# Fitting an antibody Fv to a helix and its neighboring loops

The binder covered one face of a helix near the target's N terminus, together with adjacent loops and short strands. This surface mixed aliphatic side chains and a tryptophan with several arginines. The target was a PARP-type domain-containing protein from a Gammaproteobacteria bacterium, and the binder was an antibody Fv. All structures and binding effects described here were computed, and none was measured.

Target sequence: MDHAAATLAIRWRLRQRILPHGELWRRLGEYTGGGSCGGCGERITSAQASYDVDFTPGVIPQSIRFHRECFEIWQCECQSALPS

Starting design: VH: DVQLQESGPSLVKPSQTLSLTCSVTGDSITYNLRSWIRKFPGNRLEYMGYVQGEIYTVYNPSLKSRISITRDTSKNQYYLDLNSVTTEDTATYYCANDLFDYWGQGTLVTVSA VL: DIVLTQSPATLSVTPGNSVSLSCRASQSVEFFLHWYQQKSHESPRLLIKFAAFSASGIPSRFSGSGSGTDFTLSINSVETEDFGMYFCQQAYGKFDTFGGGTKLEIK

Co-folded model of the target and the binder:
């Protein structure tokens, strides 16, 4: 995957509120492959690690699946949005 | 393989509701934006709107309250309803994912008396 | 609304020559601009995302540049399968808009 393109996709999703700016999250599991990445929007191949991450624990929980690398990019982008 | 396919009527009478289904295989619709786009005669593309989650939608202001985009994750399908159509709504309708790297094949809908 | 103006409306080219297609936005869209190709009787095909990044499987003769309000799609050494419509799309505003398109045709 192209890290620069993934960063722009994640920034776009944060700006559009498709991805949360949350500090409240938990990782539900770690897998290989499976579906589309909620960060970059690209397929997660069977050779790629993925995380399921829960952002809204409650009656109807919602989770986002990421490439491992895209989850790390999301974390970094959320931190850079804090006051320096 | 990700595939999207539009289905629905090809002919709709003025004042009726145009209803289309996008069936998705090879990907879950749960977390991505699911969009509808249409192409008018003369090659003009119009973004119609999207749905995310159960109730979060963004619609083109030109379509205002005429449009509804909904989904059913158990069927892995999402839907377009366009109310009160006129002949100006004649177009090829496409469904697409949130980065528009996968599009359906398109379905021509003609609005005619 | 963010208006995207594509120019020229029609571009005639002999295969083998290179061309540039313009997309101008009525206000800054930063890097949130995408380019599509649509051939007759086909669905649009994403070529370039985020102004400059090639989509998967796109030939290297396609490239994009620009930011803010002025964007360019370049096609080096046009091939016969490249003829068709080209559209830009912005994803910066509250809702996306498309340019009016450029028709690339054989000279």
């Amino acid at each position: 995957m192209d890290h620069a393109a993934a960063t722009l996709a994640i920034r776009w999703r944060l700006r559009q509120r498709i991805l949360p700016h949350g500090e409240l999250w938990r990782r539900l599991g770690e897998y290989t492959g499976g579906g589309s990445c909620g960060g970059c929007g690209e397929r997660i191949t069977s050779a790629q690690a993925s995380y399921d991450v829960d952002f809204t624990p409650g009656v109807i929980p919602q989770s986002i699946r990421f490439h491992r690398e895209c989850f790390e990019i999301w974390q970094c982008e959320c931190q850079s949005a804090l006051p320096s | 393989d990700v595939q999207l396919q539009e289905s629905g009527p090809s002919l709709v009478k003025p004042s009726q509701t145009l209803s289309l289904t996008c069936s998705v295989t090879g990907d879950s619709i749960t977390y991505n934006l699911r969009s509808w786009i249409r192409k008018f005669p003369g090659n003009r593309l119009e973004y119609m709107g999207y749905v995310q989650g159960e109730i979060y939608t963004v619609y083109n202001p030109s379509l205002k309250s005429r449009i509804s985009i909904t989904r059913d994750t158990s069927k892995n399908q999402y839907y377009l309803d366009l109310n009160s159509v006129t002949t100006e709504d004649t177009a090829t309708y496409y469904c697409a994912n949130d980065l528009f790297d996968y599009w359906g094949q398109g379905t021509l809908v003609t609005v005619s008396a | 609304d963010i208006v995207l103006t594509q120019s020229p409306a029609t571009l005639s080219v002999t295969p083998g020559n290179s061309v540039s297609l313009s997309c101008r936005a009525s206000q800054s869209v930063e890097f949130f601009l995408h380019w599509y190709q649509q051939k007759s009787h086909e669905s649009p095909r994403l070529l370039i995302k985020f102004a400059a990044f090639s989509a998967s499987g796109i030939p290297s003769r396609f490239s994009g540049s620009g930011s803010g309000t002025d964007f360019t799609l370049s096609i080096n050494s046009v091939e016969t399968e490249d003829f068709g419509m080209y559209f830009c799309q912005q994803a910066y505003g509250k809702f996306d808009t498309f340019g009016g398109g450029t028709k690339l045709e054989i000279k």

Numbering runs sequentially along each chain. Binder residues carry the prefix VH or VL, and residues without a prefix belong to the target. Each mutant was built on, and compared with, the best design so far, called the template.

## 1. VH L99E and VL A91S

The mutant combining VH L99E and VL A91S was disfavored by the calculation. In the template, VH L99 of CDR-H3 grazed R13 and C40, while VL A91 of CDR-L3 lay against W12 and hydrogen-bonded to it through the backbone. The mutant could not be placed reliably on the target, so its contacts offered no explanation. Both replacements added polarity, which can be costly where a side chain is shielded from water.

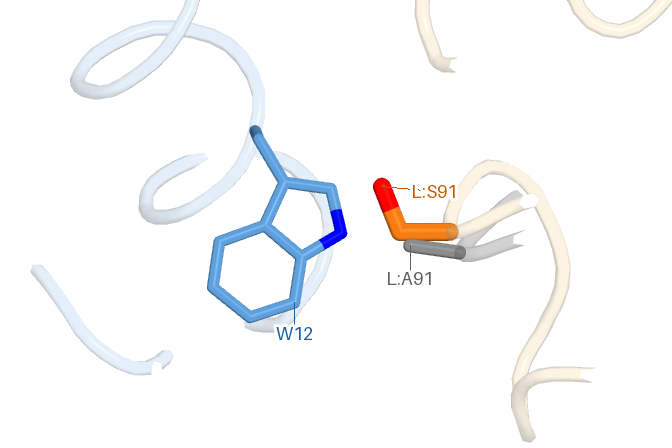
VL A91S is shown beside W12, with the old side chain in gray, the new one in orange and the target residue in blue. Here and below, any dashes link polar atoms that lie close in one sampled model; the description keeps to bonds found in a majority of the models.

## 2. VH G26Y and VL A91S

Pairing VH G26Y with VL A91S left the prediction about the same, and the template was kept. VH G26 in CDR-H1 had brushed R43, whereas the tyrosine found no lasting partner. VL S91 preserved the alanine's contacts and added a hydrogen bond to W12, and VH Y31 gained contact with Q62. The apparent tolerance of serine suggested that the glutamate had been the liability in mutant 1.

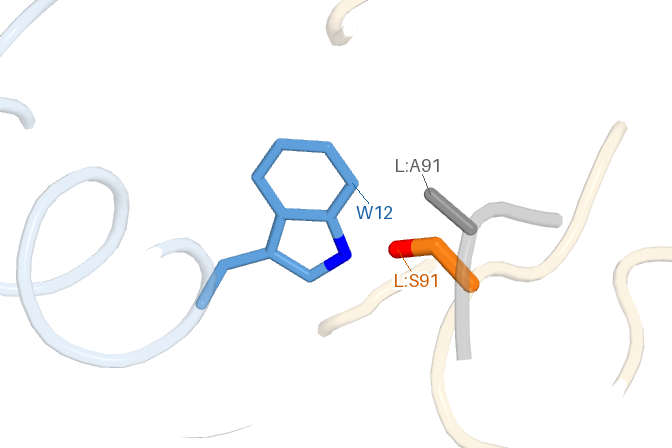
VL A91S is shown with target W12.

## 3. VL F31E and VL Y92F

VL F31E together with VL Y92F was favored by the calculation, and this mutant became the template. Neither side chain at VL position 31, in CDR-L1, made steady contact with the target. In CDR-L3, VL F92 rested against R15 and kept the backbone hydrogen bond to it, just as the tyrosine had. The contacts therefore did not explain the gain, although extra negative charge may have suited the arginine-rich surface.

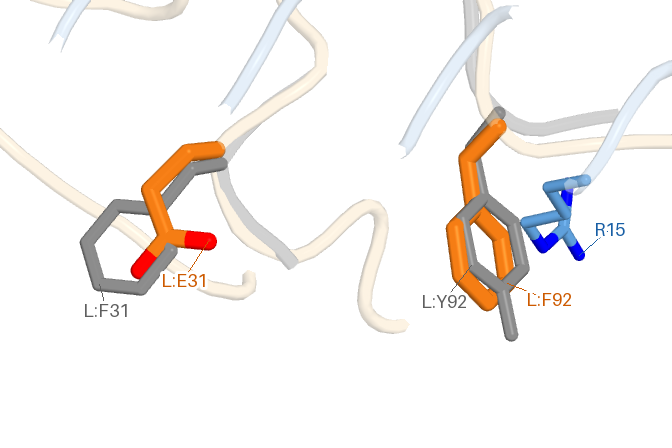
VL Y92F and VL F31E are shown with target R15.

## 4. VH L33F and VL G93E

With VH L33F and VL G93E, the design was strongly disfavored. VH L33 in CDR-H1 had nestled against W12 and I18, and VL G93 in CDR-L3 had skimmed R15 and Q16. No dependable model of the new complex emerged. Both replacements added bulk near the helix, so crowding by either was plausible.

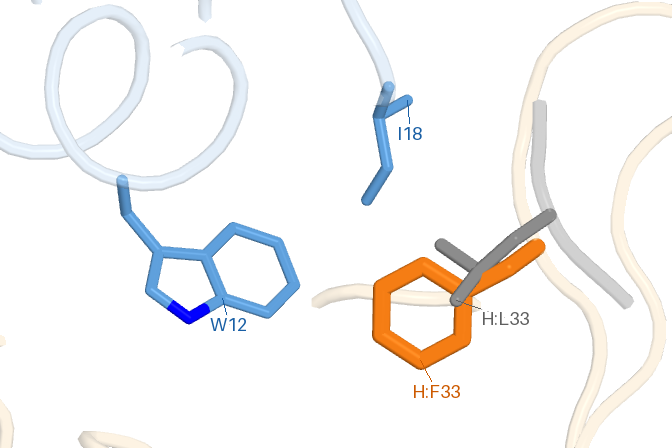
VH L33F is shown with target W12 and I18.

## 5. VH D101N and VL F50L

The replacements VH D101N and VL F50L were disfavored by a wide margin. VH D101 in CDR-H3 had only a glancing contact with G41, but VL F50 in CDR-L2 had covered L8, A9 and W12. The mutant's position on the target was uncertain. Leucine may have covered this nonpolar patch less well than a flat ring, though the lost charge could also have mattered.

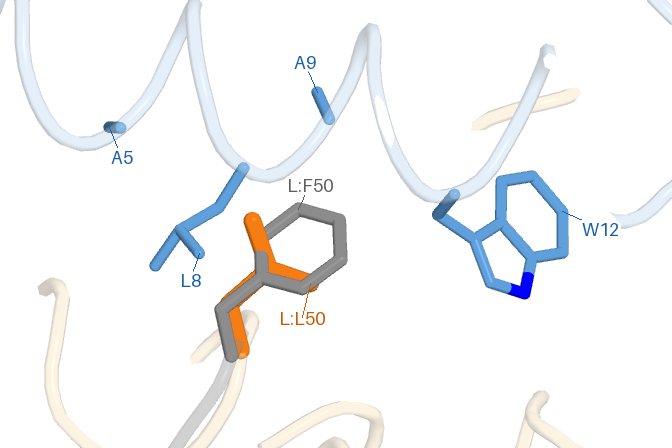
VL F50L is shown with target A5, L8, A9 and W12.

## 6. VH D98A and VL F32S

Introducing VH D98A and VL F32S gave a mutant that the calculation disfavored. VH D98 in CDR-H3 had formed a salt bridge with R13, which alanine scarcely reached. VL F32 in CDR-L1 had pressed against W12, whereas serine only grazed W12 and R15. A charge pair and an aromatic contact disappeared together, so their costs could not be separated.

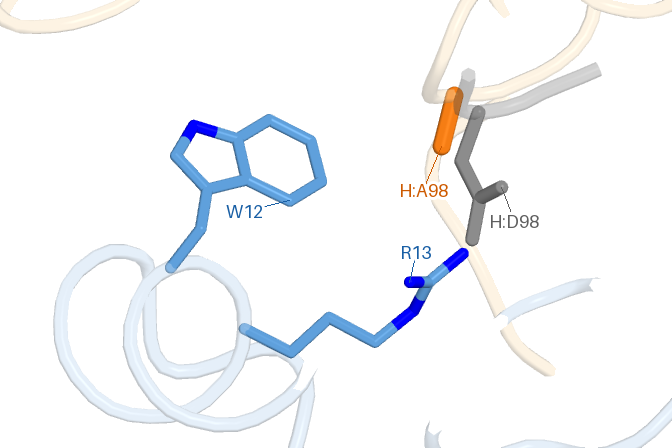
VH D98A is shown with target W12 and R13.

## 7. VH Y31H and VH Y56F

The combination of VH Y31H and VH Y56F was neither favored nor disfavored, and it was not carried forward. VH Y31 in CDR-H1 had hydrogen-bonded to S63 and leaned on S63 and I64. Histidine made only a hydrogen bond to the S63 backbone. In CDR-H2, VH F56 lost the tyrosine's faint contact with Q16. The lost contacts seemed to contribute little in this template.

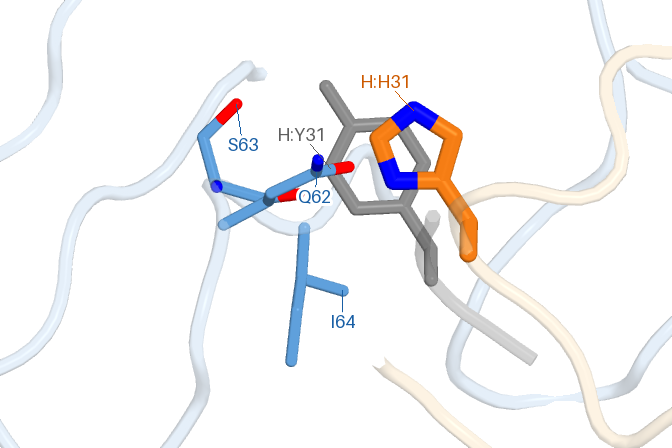
VH Y31H is shown with target Q62, S63 and I64.

## 8. VH N32G and VH L33Q

The adjacent CDR-H1 replacements VH N32G and VH L33Q were strongly favored by the calculation, giving a new template. VH Q33 retained the leucine's packing against W12 and I18 and added a hydrogen bond to Q16. Glutamine can do both jobs because its methylene groups end in a polar amide.

VH N32 had lightly touched S36, whereas the glycine lightly touched I18. Meanwhile, VH Y31 gave up its packing on S63, settled against I18 and L19, and hydrogen-bonded to the G38 backbone. Glycine's flexibility may have allowed this shift, but neither replacement was tested alone.

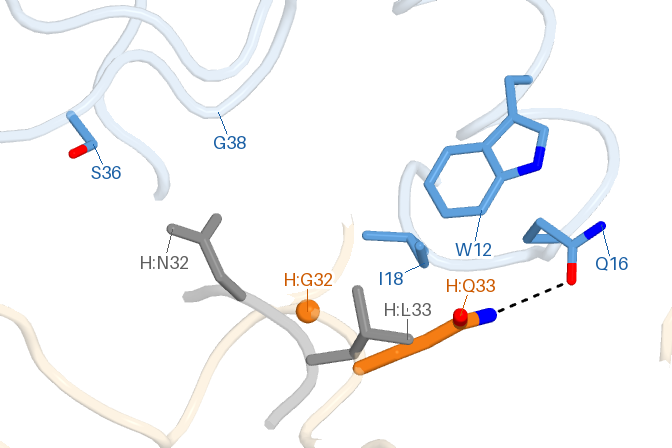
VH L33Q and VH N32G are shown with target W12, Q16, I18, S36 and G38.

## 9. VH D98A and VL D96Q

The mutant carrying VH D98A and VL D96Q was heavily disfavored. VH A98 still lay against W12 but could not form the salt bridge with R13. VL D96 in CDR-L3 had no steady partner, and glutamine barely reached W12. VH Y31 also lost its hold on I18, L19 and the G38 backbone, meeting Q62 instead. Removing two negative charges may thus have both weakened the predicted attraction and disturbed CDR-H1.

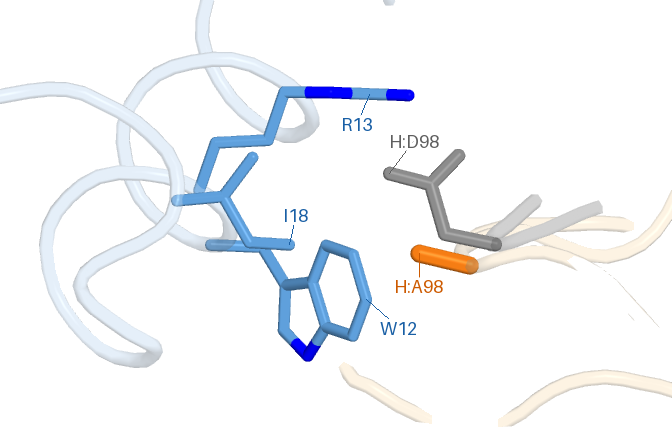
VH D98A is shown with target W12, R13 and I18.

## 10. VH Y31G and VH L99W

VH Y31G with VH L99W was disfavored by the calculation. Glycine abandoned the tyrosine's packing against I18, L19, G38 and I64, as well as its hydrogen bonds to R13 and the G38 backbone. VH L99 had contacted W12 and R13, whereas tryptophan spread across A9, R13, G39, C40 and G41. VH Q33 and VH D98 both lost their packing on W12. The larger ring's new contacts apparently did not repay these losses.

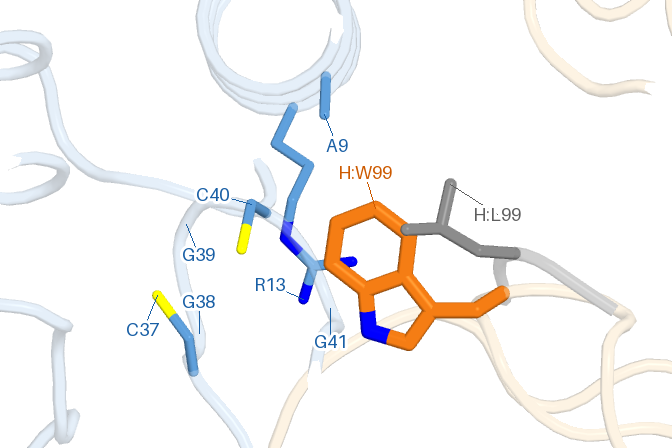
VH L99W is shown with target A9, R13 and C37 through G41.

## 11. VL F50L and VL F92N

When VL F50L was combined with VL F92N, the calculation strongly disfavored the result. VL F50 had covered L8 and A9, and VL F92 had lain along R15 with a backbone hydrogen bond to it. The new contacts could not be modelled with confidence. This second large setback involving VL F50L suggested a need for that ring, although another replacement accompanied it each time.

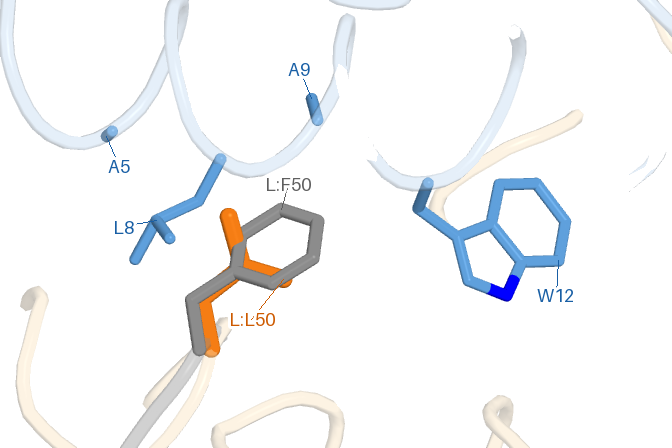
VL F50L is shown with target A5, L8, A9 and W12.

## 12. VH Y31N and VL A91S

The pair VH Y31N and VL A91S was disfavored. The short asparagine kept none of the tyrosine's contacts, while VL S91 again added a hydrogen bond to W12. Since serine had appeared harmless in mutant 2, loss of the tyrosine was the likelier cause. Histidine had been tolerated at VH position 31, but that was before the tyrosine acquired its wider set of contacts.

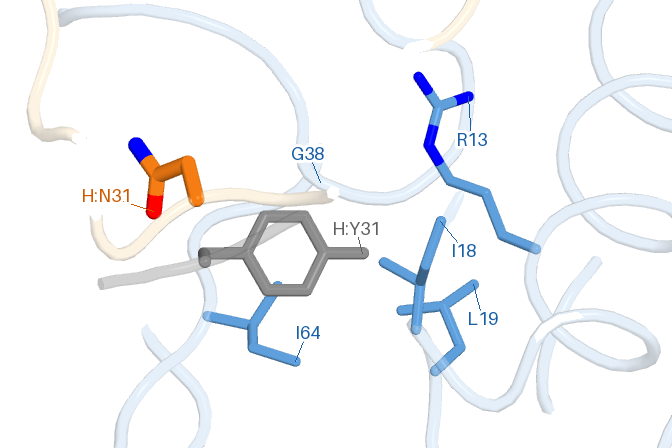
VH Y31N is shown with target R13, I18, L19, G38 and I64.

## 13. VH G32D and VH D98A

Making VH G32D alongside VH D98A produced a design disfavored by the calculation. The salt bridge from VH D98 to R13 vanished, and VH D32 formed one in its place, where glycine had merely brushed I18. VH Y31 again let go of I18, L19 and the G38 backbone. Pairing with R13 seemed insufficient if the surrounding loop contacts were disrupted.

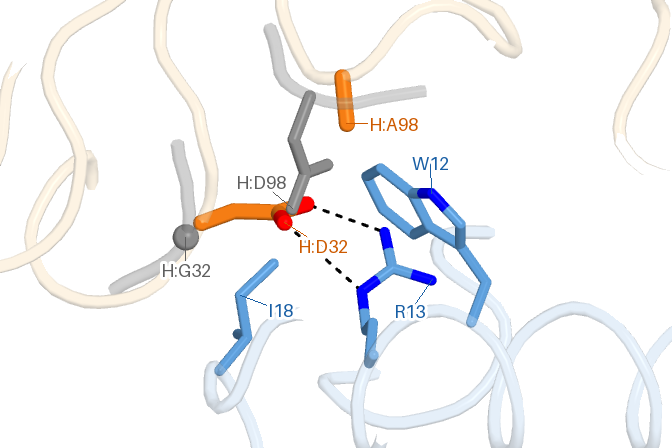
VH D98A and VH G32D are shown with target W12, R13 and I18.

## 14. VH Q52S and VL F92W

VH Q52S and VL F92W together made little difference to the prediction, so the template stood. VH Q52 in CDR-H2 had hydrogen-bonded to the backbone of Q16 and R17, and the shorter serine made no lasting contact. VL W92 reproduced both of the phenylalanine's interactions with R15. Either the lost bonds were worth little or the larger ring compensated for them.

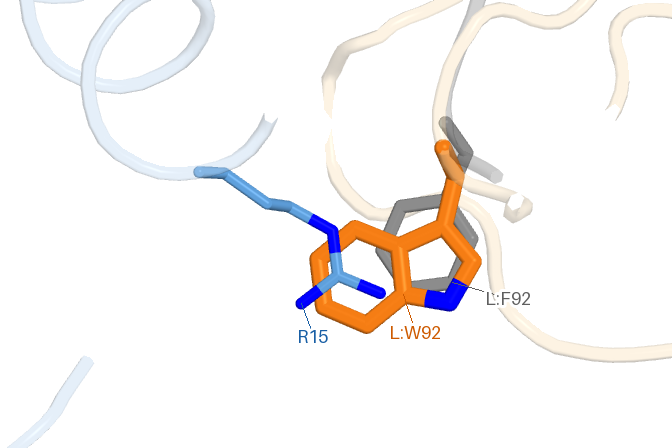
VL F92W is shown with target R15.

## 15. VH Q52E and VL G93T

The mutant with VH Q52E and VL G93T was disfavored. Glutamate, which lacks the amide's hydrogen-bond donor, lost the bonds to the target backbone and only skimmed Q16, R17 and I18. VL T93 brushed Q16, where glycine had made no steady contact, and VH Q33 lost its W12 packing and its bond to Q16. Because serine had been tolerated at VH position 52, the new charge or the disturbance of VH Q33 seemed a better explanation than the missing backbone bonds.

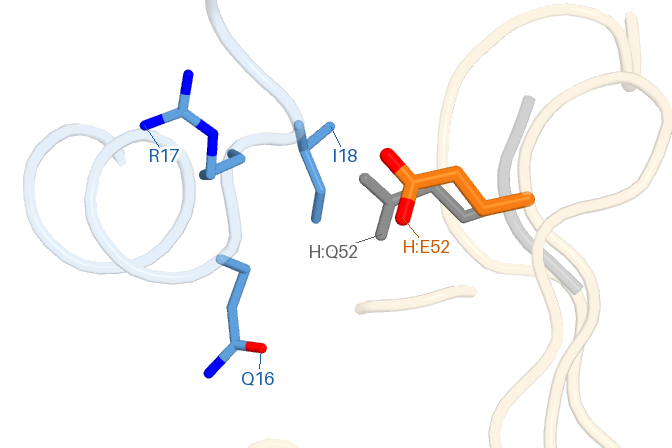
VH Q52E is shown with target Q16, R17 and I18.

## What the target wanted from a binder

The best design was mutant 8, which carried VH N32G, VH L33Q, VL F31E and VL Y92F. The calculation strongly favored it over the starting design, and its interface was predicted with moderate confidence.

Final design: VH: DVQLQESGPSLVKPSQTLSLTCSVTGDSITYGQRSWIRKFPGNRLEYMGYVQGEIYTVYNPSLKSRISITRDTSKNQYYLDLNSVTTEDTATYYCANDLFDYWGQGTLVTVSA VL: DIVLTQSPATLSVTPGNSVSLSCRASQSVEEFLHWYQQKSHESPRLLIKFAAFSASGIPSRFSGSGSGTDFTLSINSVETEDFGMYFCQQAFGKFDTFGGGTKLEIK

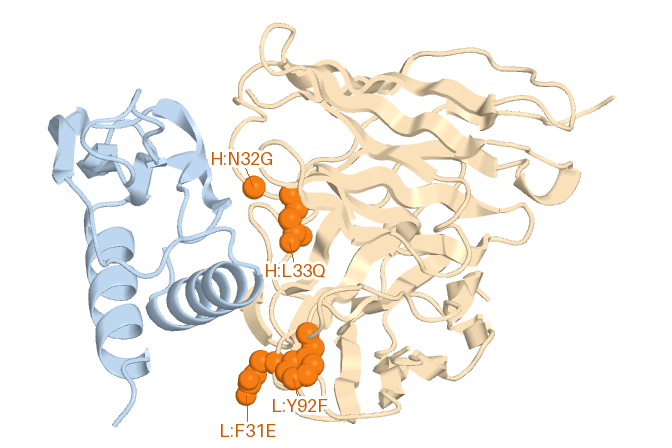
The final complex is shown with the target in pale blue, the binder in pale orange and the side chains that differ from the start as orange spheres.

The predictions favored aromatic cover along the helix, with VL F32 on W12, VL F50 on L8 and A9, and a ring at VL position 92 against R15. A small residue, alanine or serine, sufficed at VL position 91, whose backbone bonded to W12. VL E31 lay against L8 in the final model. VL F53 at the start of the helix and the salt bridge from framework VL K49 to E42 were also present, but neither was varied.

On the heavy chain, the predictions favored aspartate at VH position 98 opposite R13, leucine at VH position 99, and a CDR-H1 combining the long reach of VH Y31, the flexibility of VH G32 and the amide of VH Q33. Since all replacements came in pairs, these assignments remained inferences. The changes to avoid appeared to be shrinking the aromatic contacts, removing or relocating the partner of R13, crowding W12 and Q16, and adding acidic side chains within the interface merely because arginines lay nearby.